The target was an HTH crp-type domain-containing protein from Gammaproteobacteria, belonging to a family whose helix-turn-helix motif typically binds DNA. The site lay mainly on its helices and extended onto neighboring loops and strands.

Target sequence: MGNEIAKDQQIHTLLSSYTAEELTASFLLGLSSRYARLSLSPTRFLLPMTRGDIGEYLGLTVETVSRIFTPLQKIGLTSVTNRKIELLDIQNLREIISST

Starting binder, an 86-residue minibinder: PLSEEERREAENERLSLFFSRLAVRRVMRRARENGMSREEARKEIRRLAVEIAKAIIAAQEDPYAYGIWTPEEAEAAKKAKKKKNQ

Co-folded model of the target and the binder:
């Protein structure tokens, strides 16, 4: 209950302050951190959300999410197979959100 | 004021430049670490710039293209998207 309310407030704050690519990178790095805290892989994990689901979560259209995820894959920062995502270059993902 | 198409093209150009700069940083870092020649690095950067531009356009035209889910799930999502837009 409390986590869902905090997530909603965080999403609204992020939408007012950040670009779509920053929101998407923060989303992936946030998942990575959660998995690391659970003693699971911070770089290879399940992401059982469609791009539309991610868009609803972040307040972005599916088209916007897609325009960000597809290039991430092409340049080699992520790799996606069978609902699993691998973060191949976490340093570069962090640079997306720190280049304000 | 810009038309919807003009806004979309401007955003695509912004994203293409953004990801191209990110690709340059990544390729140059890998070139230093792996001993890649300058010519190999330039070739890879040019290849990636083309792929980034194509990826942004493709994602605009088919946002449910394969990625995070299986091809079967991607196809179902495409059908659902068409149904909503009709």
């Amino acid at each position: 209950m409390g986590n869902e309310i905090a997530k909603d407030q965080q999403i609204h704050t992020l939408l007012s302050s950040y670009t779509a690519e920053e929101l998407t990178a923060s989303f992936l790095l946030g998942l990575s951190s959660r998995y690391a805290r659970l003693s699971l892989s911070p770089t290879r994990f399940l992401l059982p959300m469609t791009r539309g689901d991610i868009g609803e979560y972040l307040g972005l259209t599916v088209e916007t999410v897609s325009r960000i995820f597809t290039p991430l894959q092409k340049i080699g920062l992520t790799s996606v197979t069978n609902r699993k995502i691998e973060l191949l270059d976490i340093q570069n993902l962090r640079e997306i959100i720190s280049s304000t | 004021p810009l038309s919807e198409e003009e806004r979309r093209e401007a955003e695509n150009e912004r994203l293409s430049l953004f990801f191209s700069r990110l690709a340059v940083r990544r390729v140059m870092r890998r070139a230093r670490e792996n001993g890649m020649s300058r010519e190999e690095a330039r070739k890879e950067i040019r290849r990636l710039a083309v792929e980034i531009a194509k990826a942004i356009i493709a994602a605009q035209e088919d946002p449910y293209a394969y990625g995070i889910w299986t091809p079967e799930e991607a196809e179902a999502a495409k059908k659902a998207k068409k149904k909503k837009n009709q």

All structures and binding effects here were predicted by computation, and none was measured. At the start, the binder's first two helices lay across a nonpolar patch formed by the target's Ile68, Pro71, Leu72, Ile75 and Ile96, bordered by charged residues. Each variant was built on, and compared with, the best design so far, called the working design. Mutations always refer to the binder.

The first variant combined R26V, R29Q and A76E. In helix 1, Arg26 and Arg29 both formed salt bridges with the target's Asp89; Arg26 also hydrogen-bonded to its Gly76 backbone, and Arg29 paired with its Glu95. Ala76, in helix 3, had no steady contact. Predicted affinity improved greatly, and this became the working design. Val26 packed on the target's Ile75 and Asn92, Gln29 hydrogen-bonded to Asn92, and Glu76 found no steady partner. Compact, neutral side chains may have suited this edge of the patch better than two flexible arginines, although no single mutation could be credited.

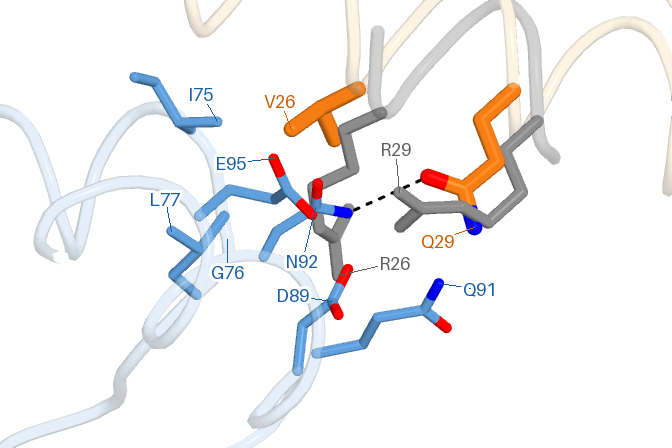
R26V and R29Q near the target's Ile75, Asp89 and Asn92, with old side chains in gray, new ones in orange and target residues in blue. These views use one predicted model apiece and draw its polar contacts as dashes; some don't hold up in repeat predictions, and the text doesn't count them.

S16Y replaced a helix 1 serine that had no steady contact with the target. It appeared beneficial to predicted binding and was kept. Tyr16 made no steady contact either, and although the binder's Ala55 gained packing on the target's Pro71, the contacts offered no clear explanation.

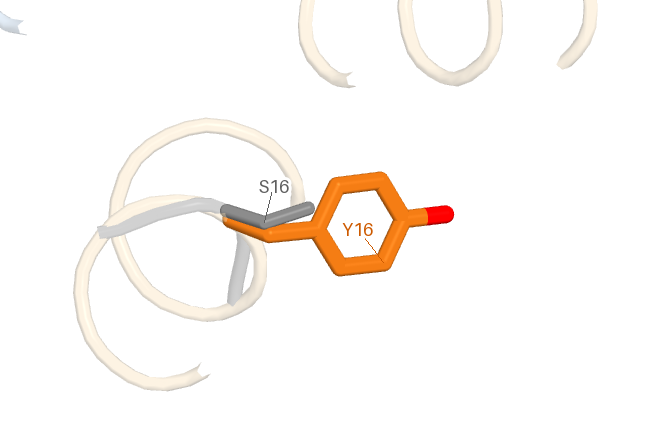
S16Y, with no target residue close enough to be drawn.

Next came L15F, F18N and A59S. Leu15 packed on the target's Arg67, Phe18 on its Glu21 and Ile96, and Ala59, in helix 2, on its Ser66 and Arg67. Carrying these mutations, the binder was predicted to bind far worse, and they were dropped. Phe15 reached more of the target, including Ile68, and Ser59 kept the alanine's partners. Asn18 hydrogen-bonded to the target's Glu21 but left Ile96, so a polar bond may have been poor compensation for a ring covering nonpolar surface.

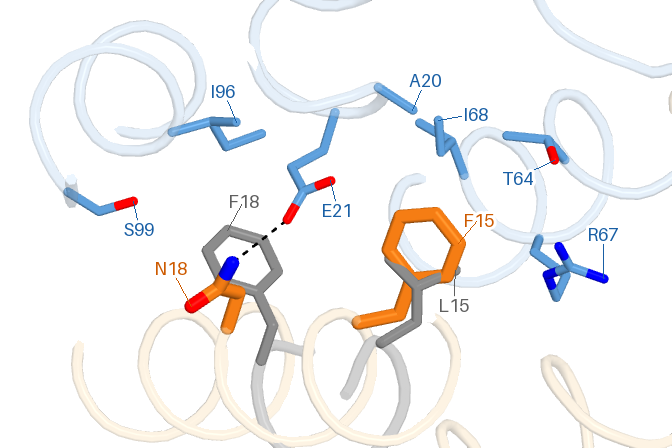
L15F and F18N near the target's Glu21, Arg67, Ile68 and Ile96.

F18Y, F19M and L22K altered the nonpolar face of helix 1. Beside Phe18, Phe19 packed on the target's Ile68, Pro71, Leu72 and Ile75, and Leu22 on its Ile75 and Ile96. Against the working design, the set sharply lowered predicted affinity and was discarded. Met19 retained only the target's Ile68 and Pro71, and neither Tyr18 nor Lys22 packed on its Ile96. A new salt bridge from Lys22 to the target's Glu95 apparently could not offset the thinner hydrophobic packing.

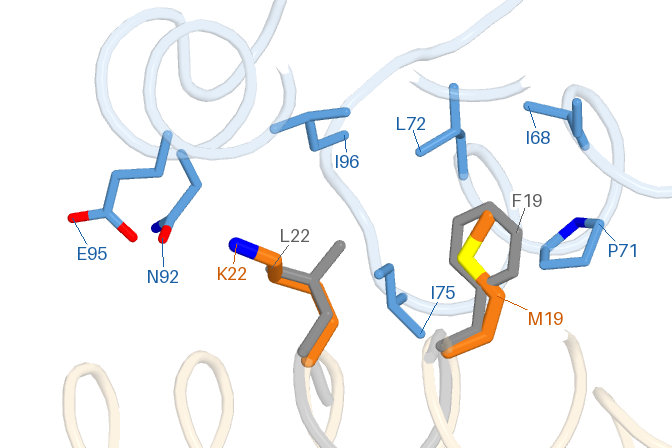
F19M and L22K near the target's Ile68, Leu72, Ile75, Glu95 and Ile96.

F19I and A59L exchanged the ring on the nonpolar patch for a branched chain and enlarged the alanine facing the target's Ser66 and Arg67. The pair was expected to lower affinity greatly and was not kept. Leu59 added the target's Thr70, but Ile19 packed only on its Pro71. Isoleucine probably lacked the reach of phenylalanine, though Leu59 could also have contributed.

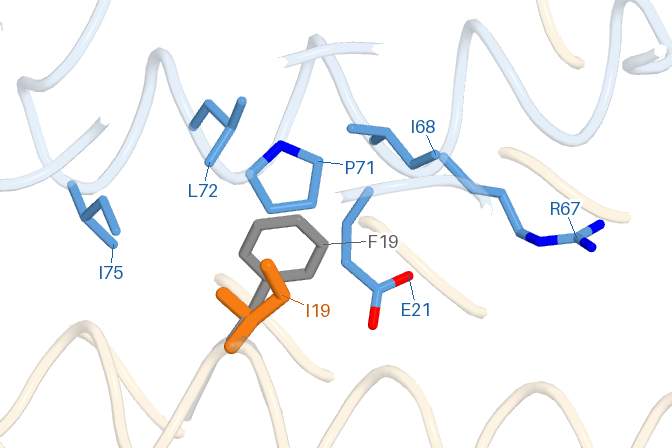
F19I near the target's Ile68, Pro71, Leu72 and Ile75.

F19V changed the same central phenylalanine on its own. Predicted affinity was greatly diminished, and the working design stood. Val19 packed on the target's Pro71 and Ile75 but no longer on Ile68 or Leu72. This single mutation showed that position 19 mattered in its own right, and suggested that a hydrophobic side chain also had to be large enough to span the patch.

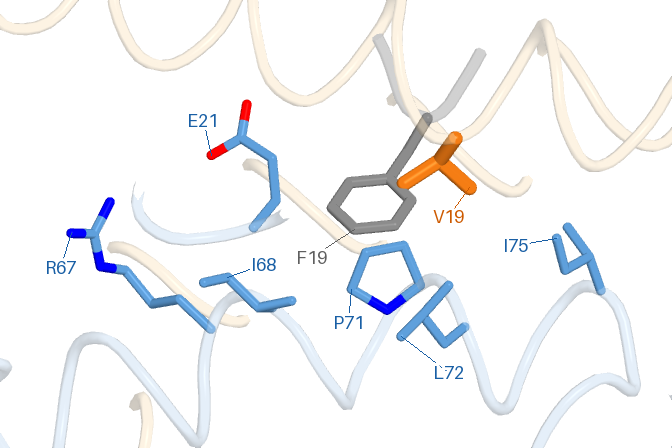
F19V near the target's Ile68, Pro71, Leu72 and Ile75.

Another variant joined N12R, F19W and Y64F. Asn12, in helix 1, hydrogen-bonded to the target's Arg67, Phe19 lay on the patch, and Tyr64, in the loop after helix 2, packed on the target's Arg51 and Val62. The combination appeared highly detrimental to predicted binding and was set aside. Arg12 had no steady contact, perhaps repelled by the target's Arg67, and Phe64 kept only Val62. Trp19 touched all of the phenylalanine's partners and more, yet the binder's Leu22 lost the target's Ile75. The larger ring may have crowded its neighbors, but its effect was not isolated.

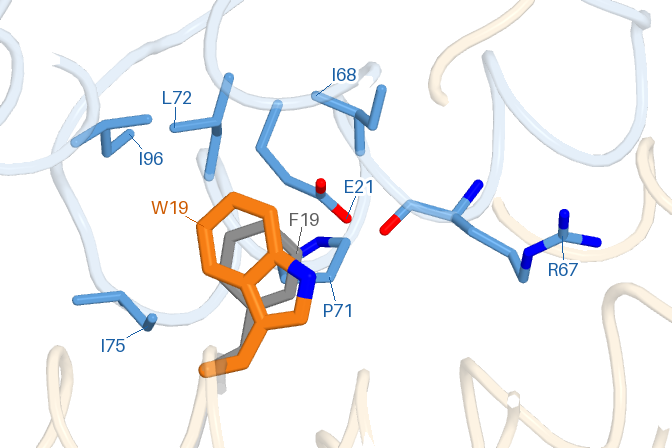
F19W near the target's Glu21, Ile68, Pro71, Leu72, Ile75 and Ile96.

F18L and R30M both lay in helix 1. Phe18 covered the target's Glu21 and Ile96, while Arg30 hydrogen-bonded to the backbone of its Ile75 and Gly76 and paired with Asp89. With both mutations, the binder was predicted to bind far worse, and neither was retained. No reliable bound arrangement emerged, so new contacts could not be assigned. Loss of the ring, the charge or both might have been responsible.

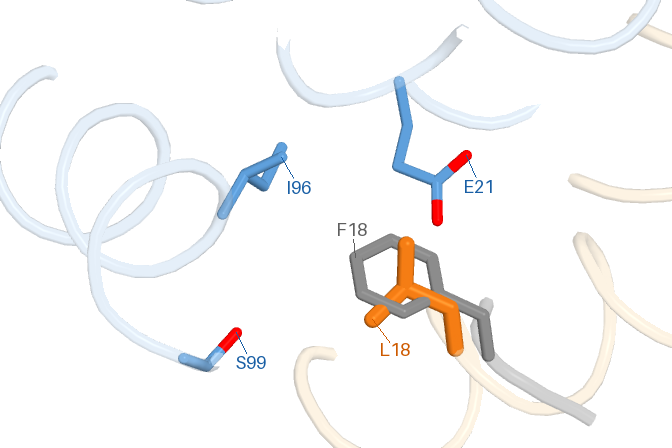
F18L laid onto the earlier design's pose, near the target's Glu21, Ile96 and Ser99.

E4P, A55T and T70S were spread along the binder. Glu4, in helix 1, had no steady contact; Ala55, in helix 2, packed on the target's Thr70 and Pro71; and the binder's own Thr70, in the loop, only grazed the target's Thr50. The three raised predicted affinity over the baseline and entered the working design. Pro4 stayed clear of the target, Thr55 packed on its Thr70 and Lys74, and Ser70 on its Arg83. Nearby, the binder's Gly67 hydrogen-bonded to the target's Arg51, Glu72 paired with Arg83, and Glu73 packed on Thr50. The loop and helix 3 may have settled more closely, though which mutation was responsible remained open.

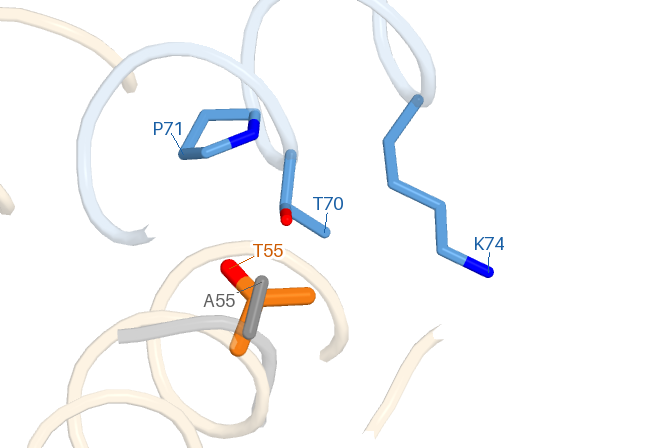
A55T near the target's Thr70, Pro71 and Lys74.

A49K replaced a helix 2 alanine with no steady target contact. It was expected to lower affinity greatly and was rejected. Lys49 had no steady contact either, but the binder's Tyr66, Gly67 and Trp69 lost contacts with the target's Lys74, Arg51 and Leu47, respectively. The long, charged side chain may have disturbed the binder's own packing and displaced the loop.

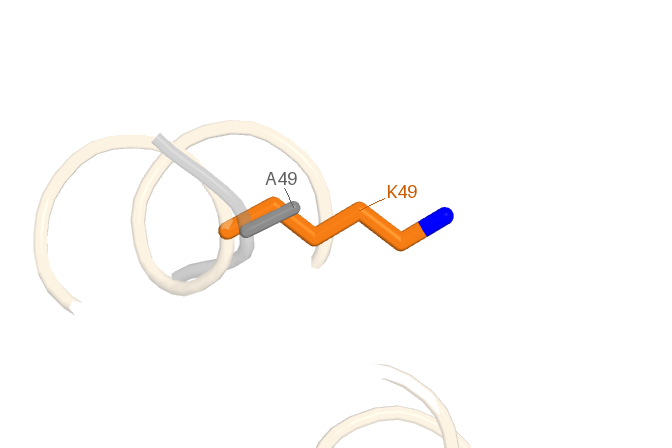
A49K, with no target residue close enough to be drawn.

L15K, Q29E and I68M followed. Leu15 packed on the target's Arg67, Gln29 hydrogen-bonded to its Asn92, and the binder's loop residue Ile68 only brushed its Arg51. Predicted affinity fell far below that of the working design, which remained unchanged. Met68 gained packing on the target's Phe69 and Val80, but Lys15 left Arg67, and Glu29, though keeping its hydrogen bond, lay close to the target's Asp89. Like charges at either position plausibly outweighed the added packing.

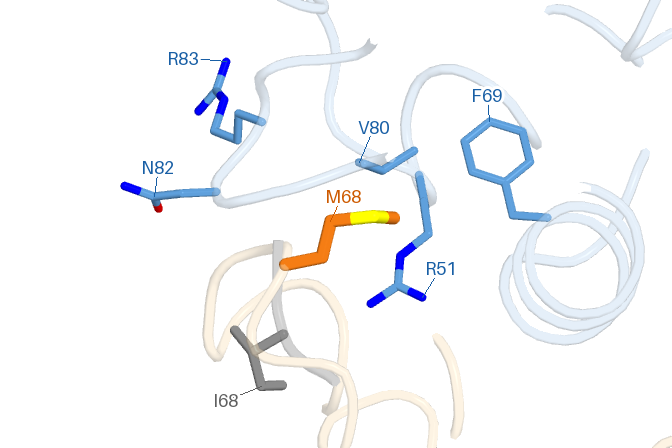
I68M near the target's Arg51, Phe69 and Val80.

L15F, F18V and E73A altered both sides of the interface. Leu15 rested on the target's Arg67 and Phe18 on its Glu21 and Ile96, while Glu73, in helix 3, packed on its Thr50 and formed a salt bridge and a hydrogen bond with Arg51. These appeared strongly detrimental to predicted binding and were dropped. The binder shifted on the target. Phe15 added the target's Ile68 and Pro71, but Val18 lost Ile96 and Ala73 had no steady contact, suggesting that two separate anchors had loosened.

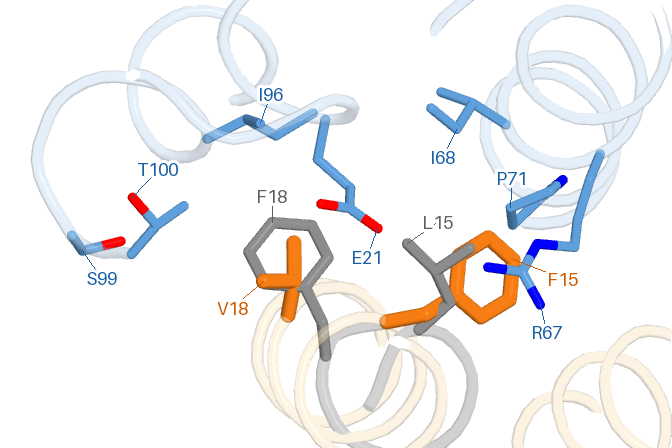
L15F and F18V near the target's Glu21, Arg67, Ile68, Pro71 and Ile96.

R30K shortened the arginine that engaged the target's Asp89 and nearby backbone, and A80Y enlarged a helix 3 alanine with no steady contact. Carrying both, the binder was predicted to bind better, and it became the working design. Lys30 only skimmed the target's Ile75, whereas Tyr80 packed on its Val62 and Glu63 and hydrogen-bonded to Glu63. The binder's Gln60 and Glu76 also gained hydrogen bonds, to the target's Arg67 and Gly52 backbone. Tyrosine, offering both a ring and a hydroxyl, was the likelier contributor, although it was not tested alone. Arg30's contacts were evidently dispensable in this setting.

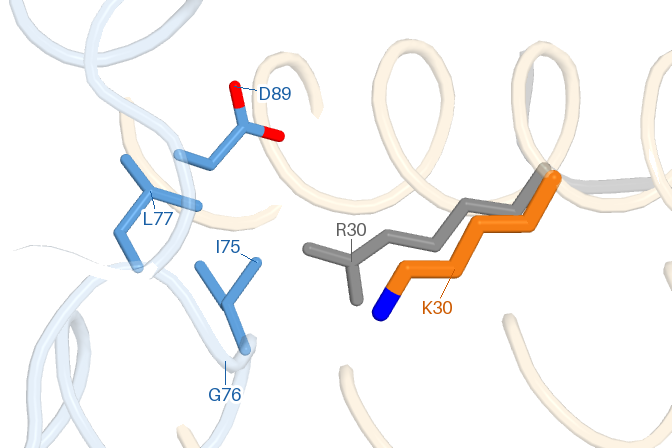
R30K near the target's Ile75, Gly76, Leu77 and Asp89.

E73L, by itself, replaced the glutamate engaging the target's Thr50 and Arg51. It lowered predicted affinity far below the baseline and was not kept. Leu73 made only glancing contact with either residue. Leucine has similar bulk but no carboxylate, so the salt bridge and the hydrogen bond to the target's Arg51 backbone were probably what mattered, consistent with the variant containing E73A.

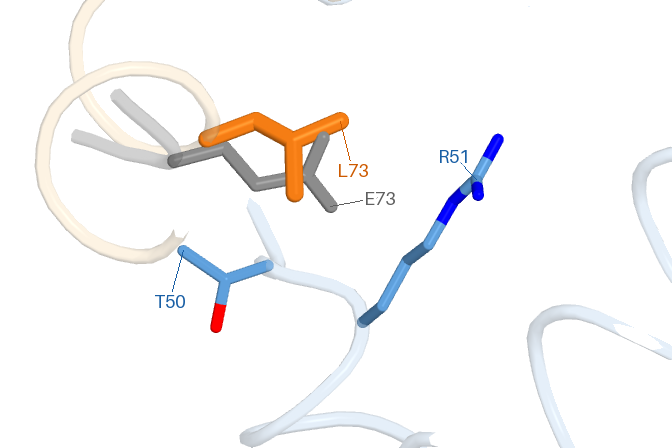
E73L near the target's Thr50 and Arg51.

E76A restored the original alanine one helical turn away. Glu76 by then hydrogen-bonded to the target's Thr50 and Gly52 backbone, while lying near its Asp53. The mutation was expected to leave affinity about the same, and the working design retained Glu76. Ala76 had no steady contact. Relief from repulsion by the target's Asp53 may have balanced the lost hydrogen bonds.

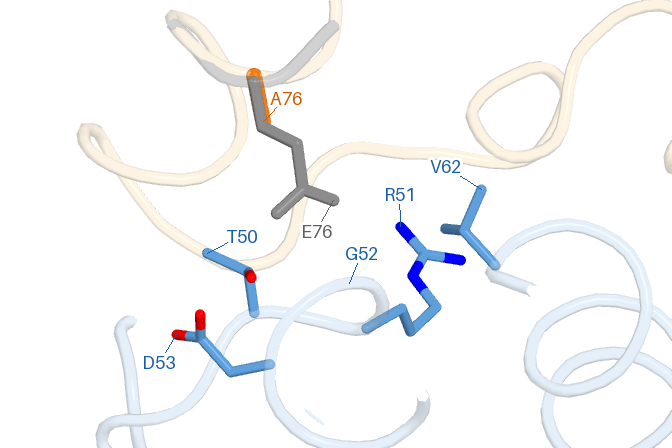
E76A near the target's Thr50, Gly52 and Asp53.

L48I, Y64F and P71S were tried together. Leu48, in helix 2, lightly touched the target's Lys74 and Ile75, Tyr64 grazed its Arg51 and Val62, and the binder's Pro71, at the start of helix 3, packed on its Arg83. Predicted affinity was diminished, and the variant was discarded. Ile48 packed on the target's Ile75 and Phe64 on its Val62, but Ser71 had no steady contact. Losing proline's packing and rigidity was one possible cause, and losing the tyrosine hydroxyl another.

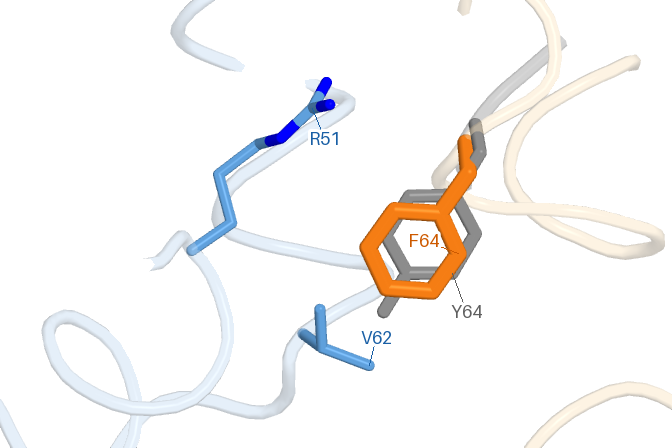
Y64F near the target's Arg51 and Val62.

F18L and F19Q replaced both adjacent rings, which together stretched across the patch from the target's Ile68 to its Ile96. The pair appeared severely detrimental to predicted binding and was rejected. The variant could not be placed on the target with confidence. A smaller side chain beside a polar one presumably left too little hydrophobic surface to seat helix 1.

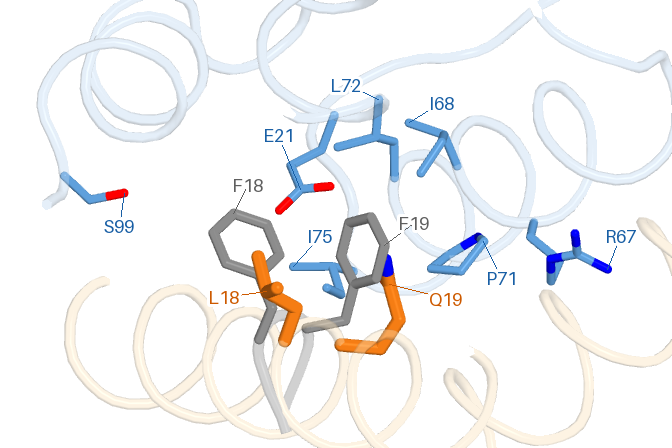
F19Q and F18L laid onto the earlier design's pose, near the target's Glu21, Ile68, Pro71 and Ile75.

Q29M, L48A and E51V involved the glutamine bonded to the target's Asn92, the leucine brushing its Lys74 and Ile75, and a helix 2 glutamate paired with Lys74. So mutated, the binder was predicted to bind far worse, and the working design stayed. Met29 lost the hydrogen bond, Ala48 had no steady contact, and Val51 packed on the target's Lys74 without a charge to pair with it. The binder's Phe19, Ala23 and Val26 all lost the target's Ile75, suggesting that changes at the rim had loosened the center.

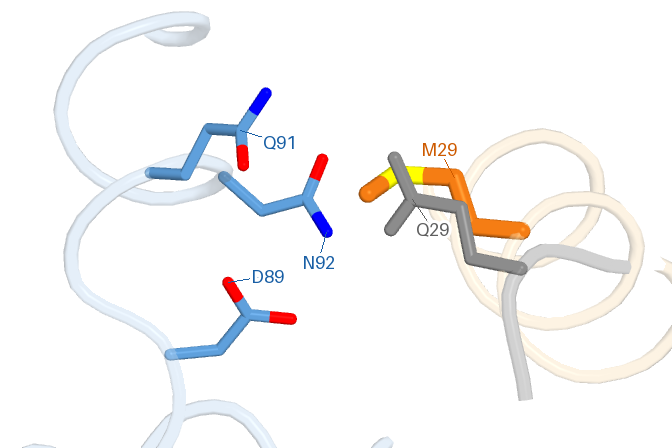
Q29M near the target's Asp89, Gln91 and Asn92.

W69F, P71E and E76Y changed the loop and helix 3. Trp69 packed on the target's Leu47, Arg51, Ile54, Phe69 and Val80, with backbone hydrogen bonds to its Asn82 and Arg83. The binder's Pro71 rested on the target's Arg83, and Glu76 bonded to its Thr50 and Gly52. The set lowered predicted affinity relative to the working design and was not adopted. The new phenylalanine kept the backbone bonds but missed the target's Ile54, Glu71 had no steady contact, and Tyr76 simply packed on its Thr50. The smaller ring or the missing proline could have accounted for the decline, as could a bulky Tyr76, since the binder's Tyr80 lost the target's Val62.

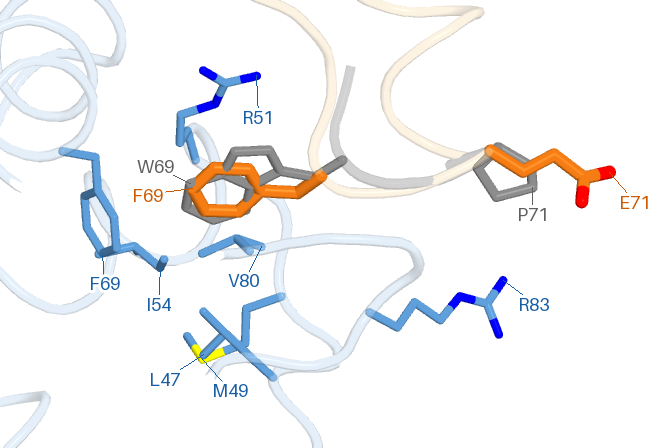
W69F and P71E near the target's Leu47, Ile54, Phe69, Val80 and Arg83.

The best design overall was therefore the one completed by R30K and A80Y, which also carried E4P, S16Y, R26V, R29Q, A55T, T70S and A76E. It was predicted to bind far better than the starting binder, with a confidently modelled interface.

Final sequence: PLSPEERREAENERLYLFFSRLAVRVVMQKARENGMSREEARKEIRRLAVEIAKTIIAAQEDPYAYGIWSPEEAEEAKKYKKKKNQ

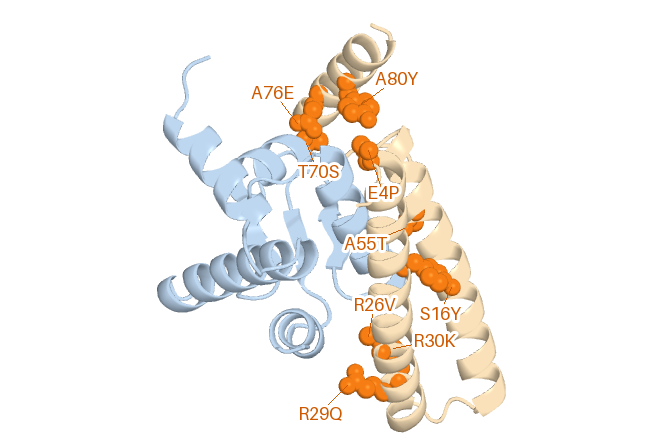
The final complex, with the target in pale blue, the binder in pale orange and side chains that differ from the start as orange spheres.

For this target, the predictions favored a nonpolar face on binder helix 1, with Phe19 spanning the target's Ile68, Pro71, Leu72 and Ile75, Phe18 and Leu22 covering its Ile96, and Leu15 alongside. Every variant that replaced either phenylalanine fared far worse, though only F19V isolated the effect. At the rim, the favored design set a compact Val26 and a neutral, hydrogen-bonding Gln29 against the target's Asn92, an acidic Glu51 against its Lys74, and small side chains at binder positions 55 and 59.

On the other side of the interface, the predictions favored a carboxylate at binder position 73 for the target's Arg51 and, less certainly, a large Trp69 reaching its Ile54, proline at 71 against its Arg83, and Tyr80 on its Val62 and Glu63. Binder position 76 accepted glutamate or alanine about equally. The changes to avoid, by these predictions, were shrinking the central rings or making them polar, removing the charge at 73, putting lysine at 49 and, more tentatively, placing like charges beside the target's Arg67 or Asp89.